One Arginine, Two Loops: Fitting a Nanobody to a Small Bacterial Domain

An arginine on a helix is the busiest residue of this site. In the starting model it meets more of the binder than any other target residue does: the tip of the binder's framework, two phenylalanines from CDR1 and a leucine from CDR3 all reach it. The target is a DUF2218 domain-containing protein from Rothia, and the binder is a nanobody, a single antibody domain that binds through three loops, CDR1 to CDR3. Every pose and verdict below is a model's computed opinion of the interface, not a laboratory measurement.

Target sequence: MSDSAYPALETLTARSRALVATDRPARYAKQLASHFGHKILAEEIADGHRLTFNRDGNFGGYADILVQPLDGADRLILHVYAEDAEKRERLEQVVGGHLERFGEKDGLVVTFTPGD
Starting nanobody: QVQLVESGGGVVQTGDSLMLSCTVSGHFFEFFPYGWFRQTPRKQREFVAAIGDDGSNTIYGNSVKGRFTVSRDNAKNMVYLRMNSLKPEDTAVYFCAVYLNPTTRYDDEDGASYWGQGTQVTVSS

Structure prediction before any mutation:
């Protein structure tokens, strides 16, 4: 019944997550999603946006940009989902690098932890 | 990993124009900056031109500014270098490079992540 044009998330075993330290999680989440939405599919999901990295059938993976409460404050959380470690690493470089560029004056650092 | 293949080099005359192409393999081409460098036998590798991931942030080395134009076609995974008003001093092997870390300087060869094999350009007087 569910006909996704893209691979189901549970089939993507190369994953990582970054918890980004910032006082402005919603602002950076919006900026990041807007920037990529000019180039690729960016869809609203619960707590944020899903970026689908696919061009002409060449699927690169997903990145989720989330703002979720943790310990009484909203946090900016990035998830990367890919078919293999090379694509995961590239997505980390793409998404994390752009966010670090946007937050350079705030000293943003994006560090991905592989797994789950 | 990322493979880059330059093409379009050749032998031309002073004053001619030539366009080099760099074909980039793999995913995510449109999200990274690319640069052109050149190498002569007696000199260090020299920065020529670079282009940002959206195509609007271009930088040129002083010796080529006004004569060379860098561009990209994200649909074809191609980076181009249009070289006008060529001089014998432009004779070199031309390399394209990709910068996978967007916080690196695009004009710094040490910041480049992967390189092509190069294409020879020879400008006769």

Residues are numbered sequentially along each chain, not by an antibody scheme. The arginine is the target's R90. Near it on the target's helices lie Q93, V94, G97, H98 and R101, while F53 and R55 come from a neighboring strand. In the starting model, the binder's CDR1 supplies F28, E30, F31 and F32, CDR2 supplies D53, and CDR3 supplies L100 and P102. Each mutant below is built on the working design and compared with it.

1. The first mutant, E30N/F31G/F32L/Y114E, is strongly disfavored by the calculation, and the starting design stays in place. Before the change, the binder's E30 forms a salt bridge with the target's R55, F31 nestles among F36, K39, F53 and V94, and F32 covers R90, Q93 and V94. Y114, in CDR3, only grazes R90. The model no longer settles on a reliable pose for the mutant, so there are no new contacts to read. Losing both a charge and an aromatic ring from CDR1 probably hurts, but the four mutations can't be separated.

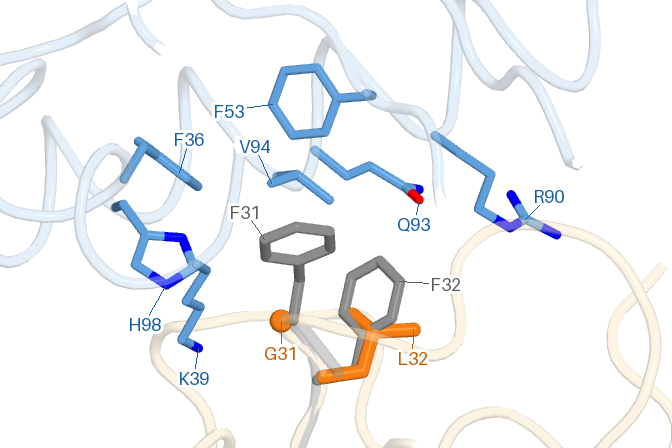
F31G and F32L laid onto the earlier design's pose, with the old side chain in gray, the new one in orange and the target's F36, K39, F53, R90, Q93, V94 and H98 in blue. Throughout, dashed lines are the polar contacts of just the one model drawn; only those that persist from model to model count as bonds in the text.

2. F28H is a single mutation in CDR1, and it is predicted to be highly deleterious. The working design remains the starting one. There, the binder's F28 lies against the target's F53, G60, K87, R90, L91 and V94, a mostly greasy patch bordered by positive charge. With histidine the model can't place the interface with any confidence. A likely reason is polarity: histidine is still aromatic, but it is a poorer partner for F53, L91 and V94 than phenylalanine is.

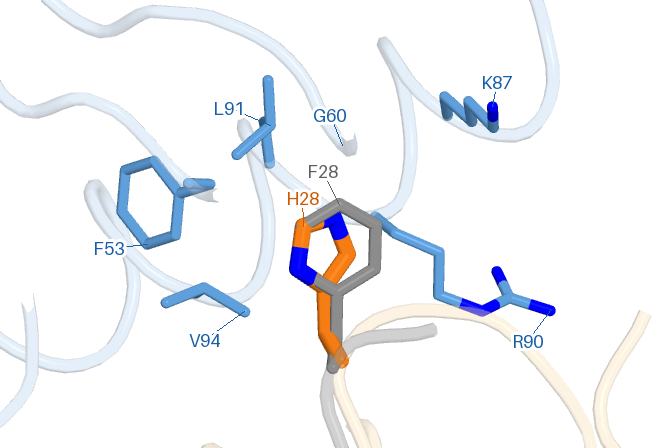
F28H laid onto the earlier design's pose, with the target's F53, G60, K87, R90, L91 and V94.

3. E30S/F31L/F32T/Y114Q returns to the four positions of the first mutant with different residues, and the calculation again disfavors it by a wide margin. It isn't carried forward. Serine has no charge to offer the target's R55, where the binder's E30 had a salt bridge. Leucine at 31 stays greasy but gives up the ring that sat against F36, K39, F53 and V94. The loss of charge at 30 is a plausible contributor, though the pose is too uncertain to show which mutation matters most.

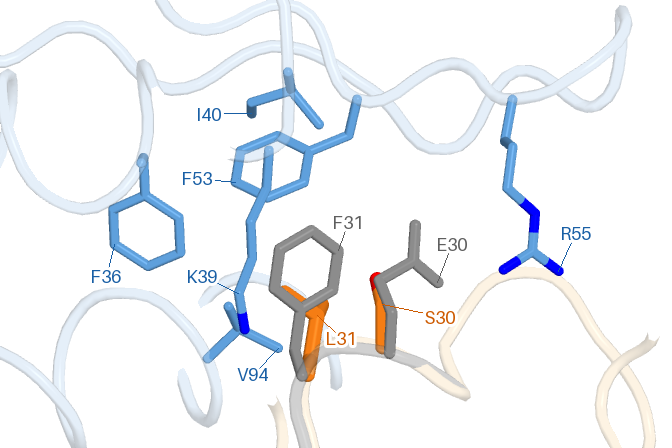
F31L and E30S laid onto the earlier design's pose, with the target's F36, K39, I40, F53, R55 and V94.

4. E30D/F31D/P102N/Y114I is predicted to be strongly deleterious, so the working design is unchanged. Aspartate at 30 keeps the negative charge that pairs with the target's R55, on a shorter side chain. The more drastic swap is at 31, where a charged residue replaces a phenylalanine that packed against F36, F53 and V94 as well as K39. In CDR3, P102 had rested on the target's G97. Burying a charge beside those greasy residues is a reasonable suspect, but no reliable pose comes back, and the mutations came as a set.

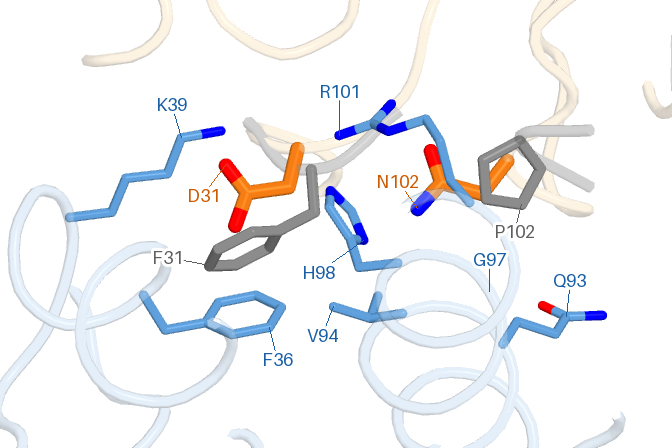
F31D and P102N laid onto the earlier design's pose, with the target's F36, K39, Q93, V94, G97, H98 and R101.

5. F29W/F31I/P102I/Y114F leaves E30 alone, and it too is heavily disfavored. The starting design still stands. The binder's F29 has no steady contact with the target, so tryptophan there replaces nothing visible at the interface. F31 loses its ring but stays hydrophobic, P102 becomes a bulkier greasy residue near G97, and Y114 loses only its hydroxyl. None of these looks ruinous on paper, and with no dependable pose for the mutant, the contacts don't explain the size of the drop.

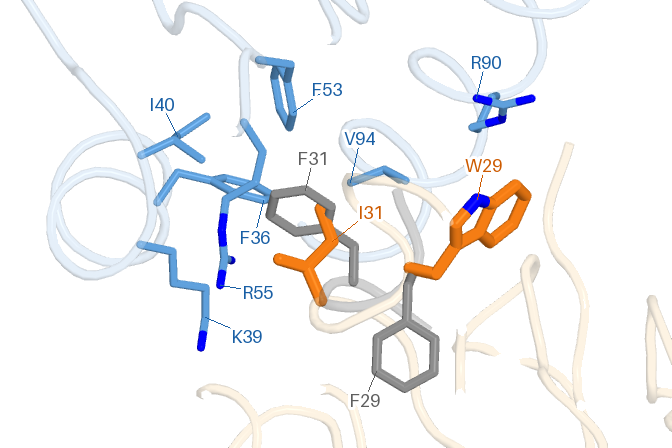
F31I and F29W, with the target's F36, K39, I40, F53, R55, R90 and V94.

6. D53E lengthens an acidic side chain in CDR2 and is predicted to be beneficial, so it becomes part of the working design. The binder's D53 had salt bridges to the target's K39 and R101 and a hydrogen bond to H98. E53 keeps the bridge to K39 and the bond to H98, gives up the one to R101, and adds a hydrogen bond to H35 along with packing on H98. The charge is the same in both, so the extra reach of glutamate is the likely source of the gain.

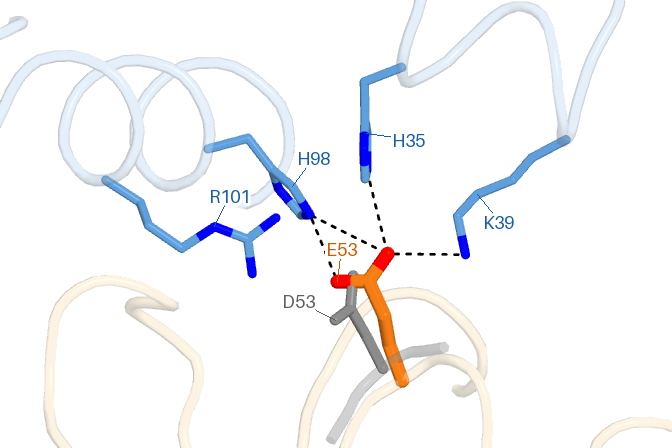
D53E, with the target's H35, K39, H98 and R101.

7. E30G, now tested by itself, is strongly disfavored by the calculation, and the design carrying E53 is kept. In that design the binder's E30 packs on the target's R55 and forms a salt bridge with it. Glycine has no side chain to do either, and the model loses its grip on the pose. The simplest inference is that R55 is left without its charged partner. Because nothing else changed, this result belongs to position 30.

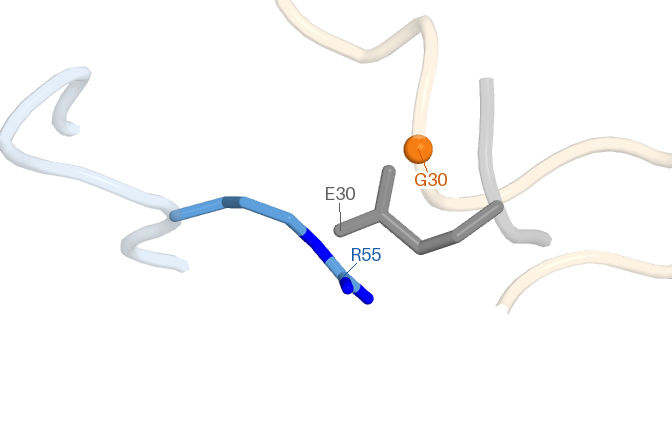
E30G, with the target's R55.

8. F28Y adds a single hydroxyl to a CDR1 phenylalanine, and it is predicted to be severely deleterious. The working design doesn't change. The binder's F28 packs against the target's F53, G60, R90, L91 and V94, and tyrosine would keep the ring that does this work. Even so, no trustworthy pose emerges. The hydroxyl may be unwelcome in such a greasy spot, which would also fit the result with histidine, but without a pose this remains a guess.

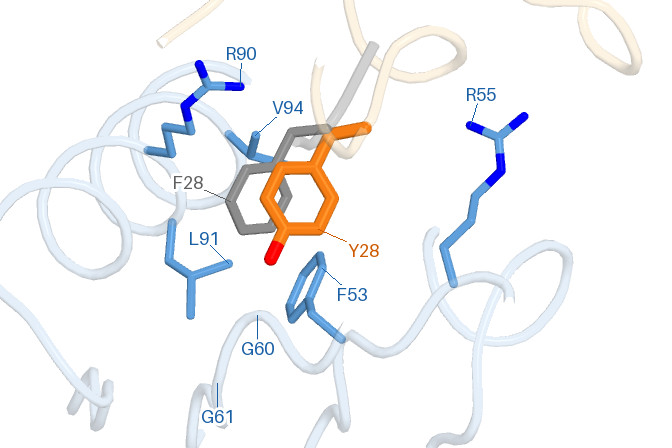
F28Y, with the target's F53, R55, G60, G61, R90, L91 and V94.

9. F31G strips position 31 of its side chain, with no other mutation alongside. The calculation disfavors it strongly, and the working design is retained. The binder's F31 packs on the target's F36, K39, F53 and V94, bringing together helix and strand residues. Glycine can't fill that space, and the predicted interface loses its definition. The lost bulk is the probable cause, and here, unlike in the first mutant, position 31 alone accounts for the result.

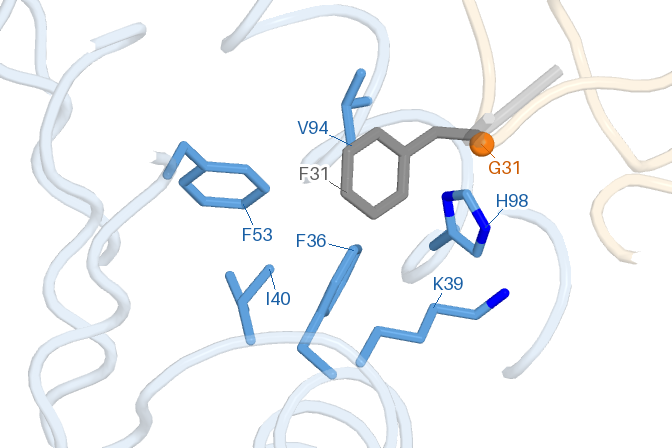
F31G laid onto the earlier design's pose, with the target's F36, K39, I40, F53, V94 and H98.

10. P102L, in CDR3, is favored by the calculation and joins E53 in the working design. The binder's P102 touches only the target's G97. L102 keeps that contact and extends to H98, the same histidine that E53 meets from CDR2. Leucine is larger and more flexible than proline, and the added greasy surface is a likely reason for the improvement.

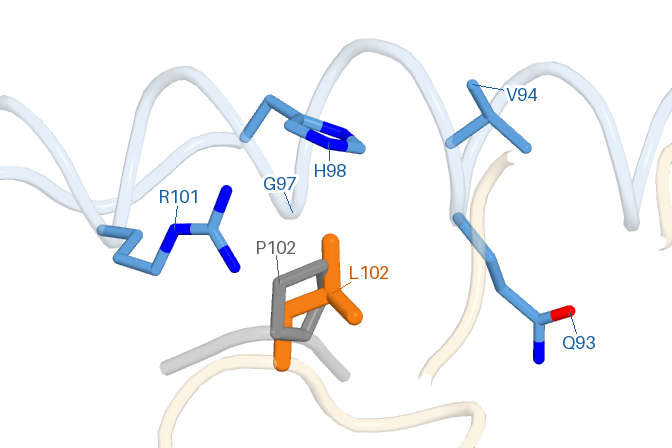
P102L, with the target's Q93, V94, G97, H98 and R101.

11. Y99H/L100V/T103V/A112Y changes four CDR3 positions together and is predicted to be beneficial. All four mutations are carried forward. Neither position 99 nor 112 has a steady target contact before or after. V100 keeps the packing on the target's Q93 but drops R90, and V103 stays against E100 as T103 did. Unmutated neighbors gain more: the binder's Y114 now packs on R90 and hydrogen-bonds to Q93, and L102 reaches R101. A resettled loop could explain the gain, but no single mutation can claim it.

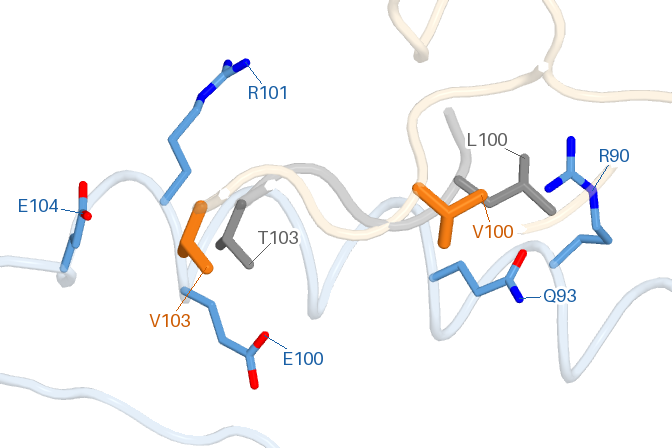
T103V and L100V, with the target's R90, Q93, E100, R101 and E104.

12. F28V keeps position 28 hydrophobic but makes it much smaller, and it is predicted to be strongly deleterious. The working design stays put. This time the model does offer contacts: V28 holds on to the target's R90 and V94 but no longer touches F53, G60 or L91. The binder's F32 also loses R90, and Y114 trades its packing on R90 for a hydrogen bond. Valine is probably too small to cover the patch that phenylalanine fills.

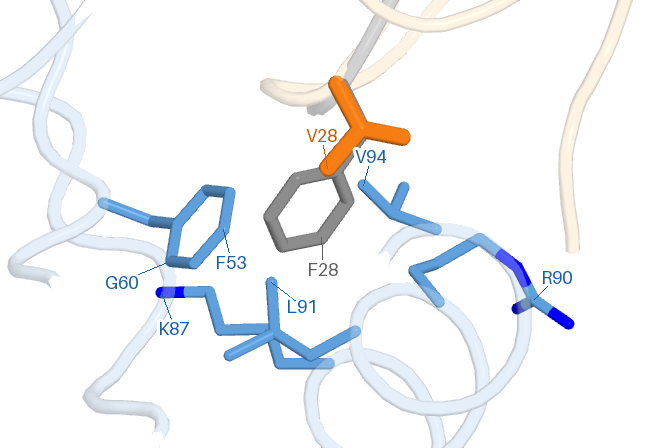
F28V, with the target's F53, G60, K87, R90, L91 and V94.

13. L102I swaps one greasy residue for another of the same size, and the calculation disfavors it. Leucine stays at 102. Both residues pack on the target's G97, H98 and R101, and the binder's V103 even picks up R101 in the mutant. The contacts therefore don't account for the loss. Isoleucine differs in branching close to the backbone, so a less comfortable loop shape is possible, but nothing listed at the interface confirms it.

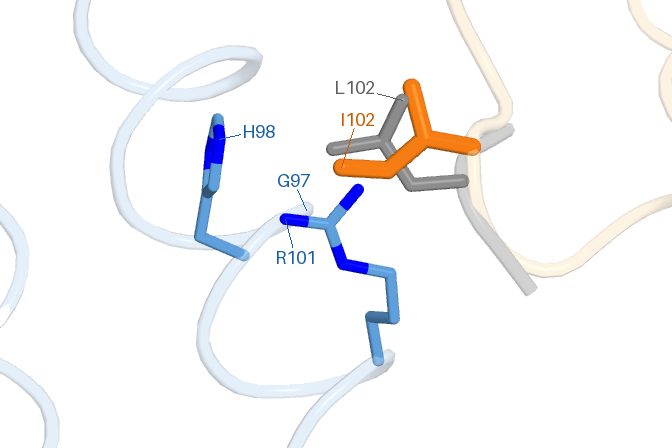
L102I, with the target's G97, H98 and R101.

14. E30P is predicted to be highly deleterious, and glutamate is kept at position 30. The comparison is useful because part of the old contact survives: P30 still packs on the target's R55, while the salt bridge disappears. Touching the arginine seems not to be enough. The inference that fits is that R55 needs a negative charge opposite it, though proline's rigidity could also disturb the loop.

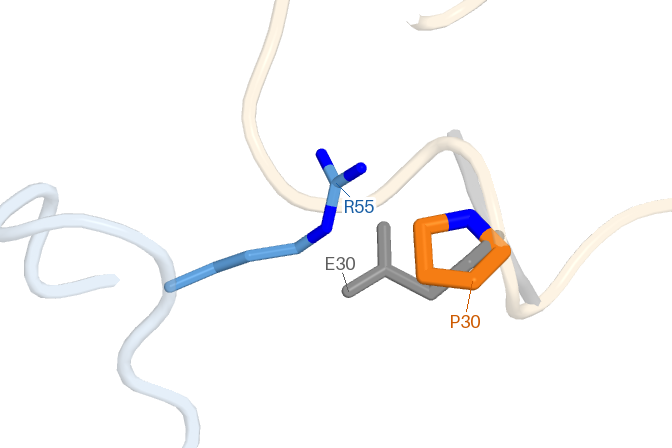
E30P, with the target's R55.

15. F31W puts a larger aromatic residue at the center of CDR1 and is predicted to be roughly neutral, so the working design keeps phenylalanine. W31 retains all of the old contacts, with the target's F36, K39, F53 and V94, and adds H98. Meanwhile the binder's E53 loses its salt bridge with K39. The new packing and the lost charge pair may simply offset each other.

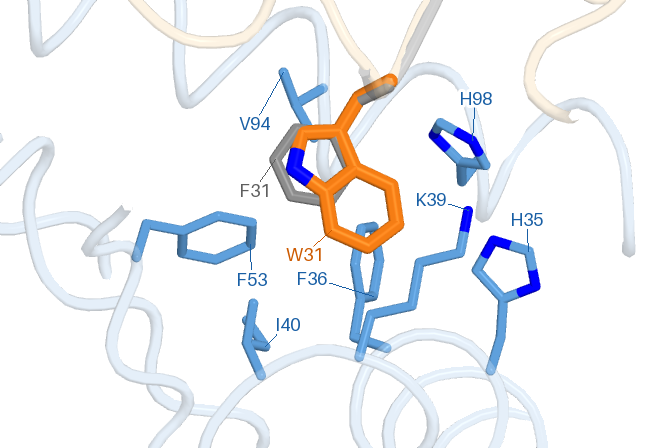
F31W, with the target's H35, F36, K39, I40, F53, V94 and H98.

16. F32L/L102G/T104V/D110K is strongly disfavored, and none of it is carried forward. The binder's L32 reaches only the target's V94, where F32 also covered R90 and Q93. G102 loses the packing on G97, H98 and R101, leaving a backbone hydrogen bond to E100. Positions 104 and 110 have no steady contact either way. Elsewhere, E53 swaps its salt bridge with R101 for a hydrogen bond to H35, and D54 gains a bridge to K39. Lost greasy bulk at 32 and 102 is the likely problem, in unknown proportions.

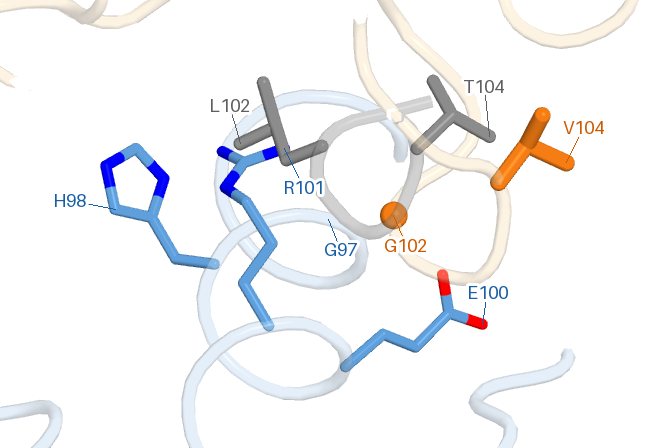
L102G and T104V, with the target's G97, H98, E100 and R101.

17. V103E brings an acidic side chain to the edge of CDR3, and the calculation disfavors it. Valine remains. The binder's V103 packs on the target's E100, and E103 still does, but now two negative charges sit close together. Repulsion between them is the natural explanation.

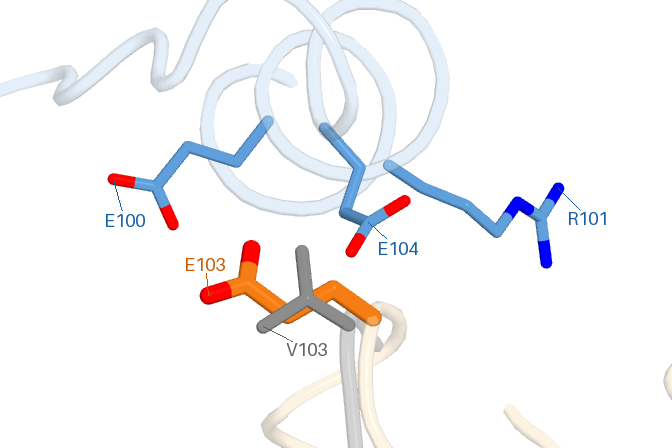
V103E, with the target's E100, R101 and E104.

The overall best is the design reached with the CDR3 quartet, carrying D53E, P102L, Y99H, L100V, T103V and A112Y. It is predicted to be far better than the start, with a confidently modelled interface.

Final nanobody: QVQLVESGGGVVQTGDSLMLSCTVSGHFFEFFPYGWFRQTPRKQREFVAAIGEDGSNTIYGNSVKGRFTVSRDNAKNMVYLRMNSLKPEDTAVYFCAVHVNLVTRYDDEDGYSYWGQGTQVTVSS

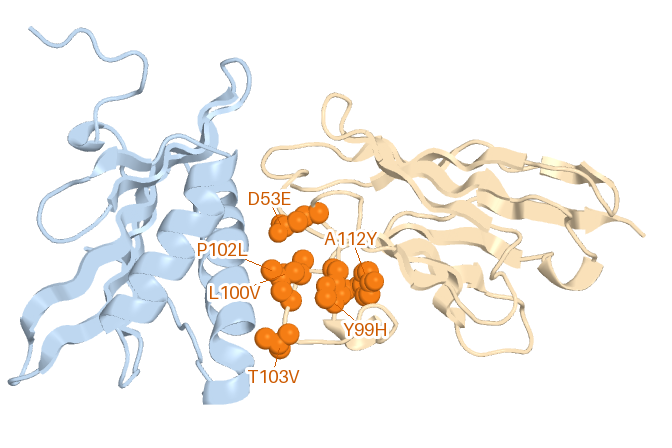
The whole final complex, with the target in pale blue, the binder in pale orange and the side chains that differ from the start as orange spheres.

What the predictions favor is a greasy, aromatic CDR1 flanked by well-placed negative charge. At position 28, facing the target's F53, G60, R90, L91 and V94, they favor phenylalanine itself; histidine, tyrosine and valine each fail alone. Position 31 needs bulk against F36, K39, F53 and V94: tryptophan is tolerated and glycine is not, while leucine, isoleucine and aspartate fail only in company, so their own effects stay open. Phenylalanine at 32 looks useful against R90, Q93 and V94, but it was never tested alone.

Charge matters at two places. Position 30 favors glutamate opposite R55, since glycine and proline both fail singly; aspartate was tried only within a failing group. Position 53 favors glutamate over aspartate, and in the final model it bridges K39 and R101 and hydrogen-bonds to H98.

In CDR3, position 102 favors leucine against G97, H98 and R101, ahead of proline and isoleucine. Position 103 should avoid a negative charge beside E100. Y114 meets R90 and Q93 in the final model, but its replacements always came with others, so its importance is unproven. The framework residues N74 and N77, which both hydrogen-bond to R55, were never varied; keeping them is the cautious choice.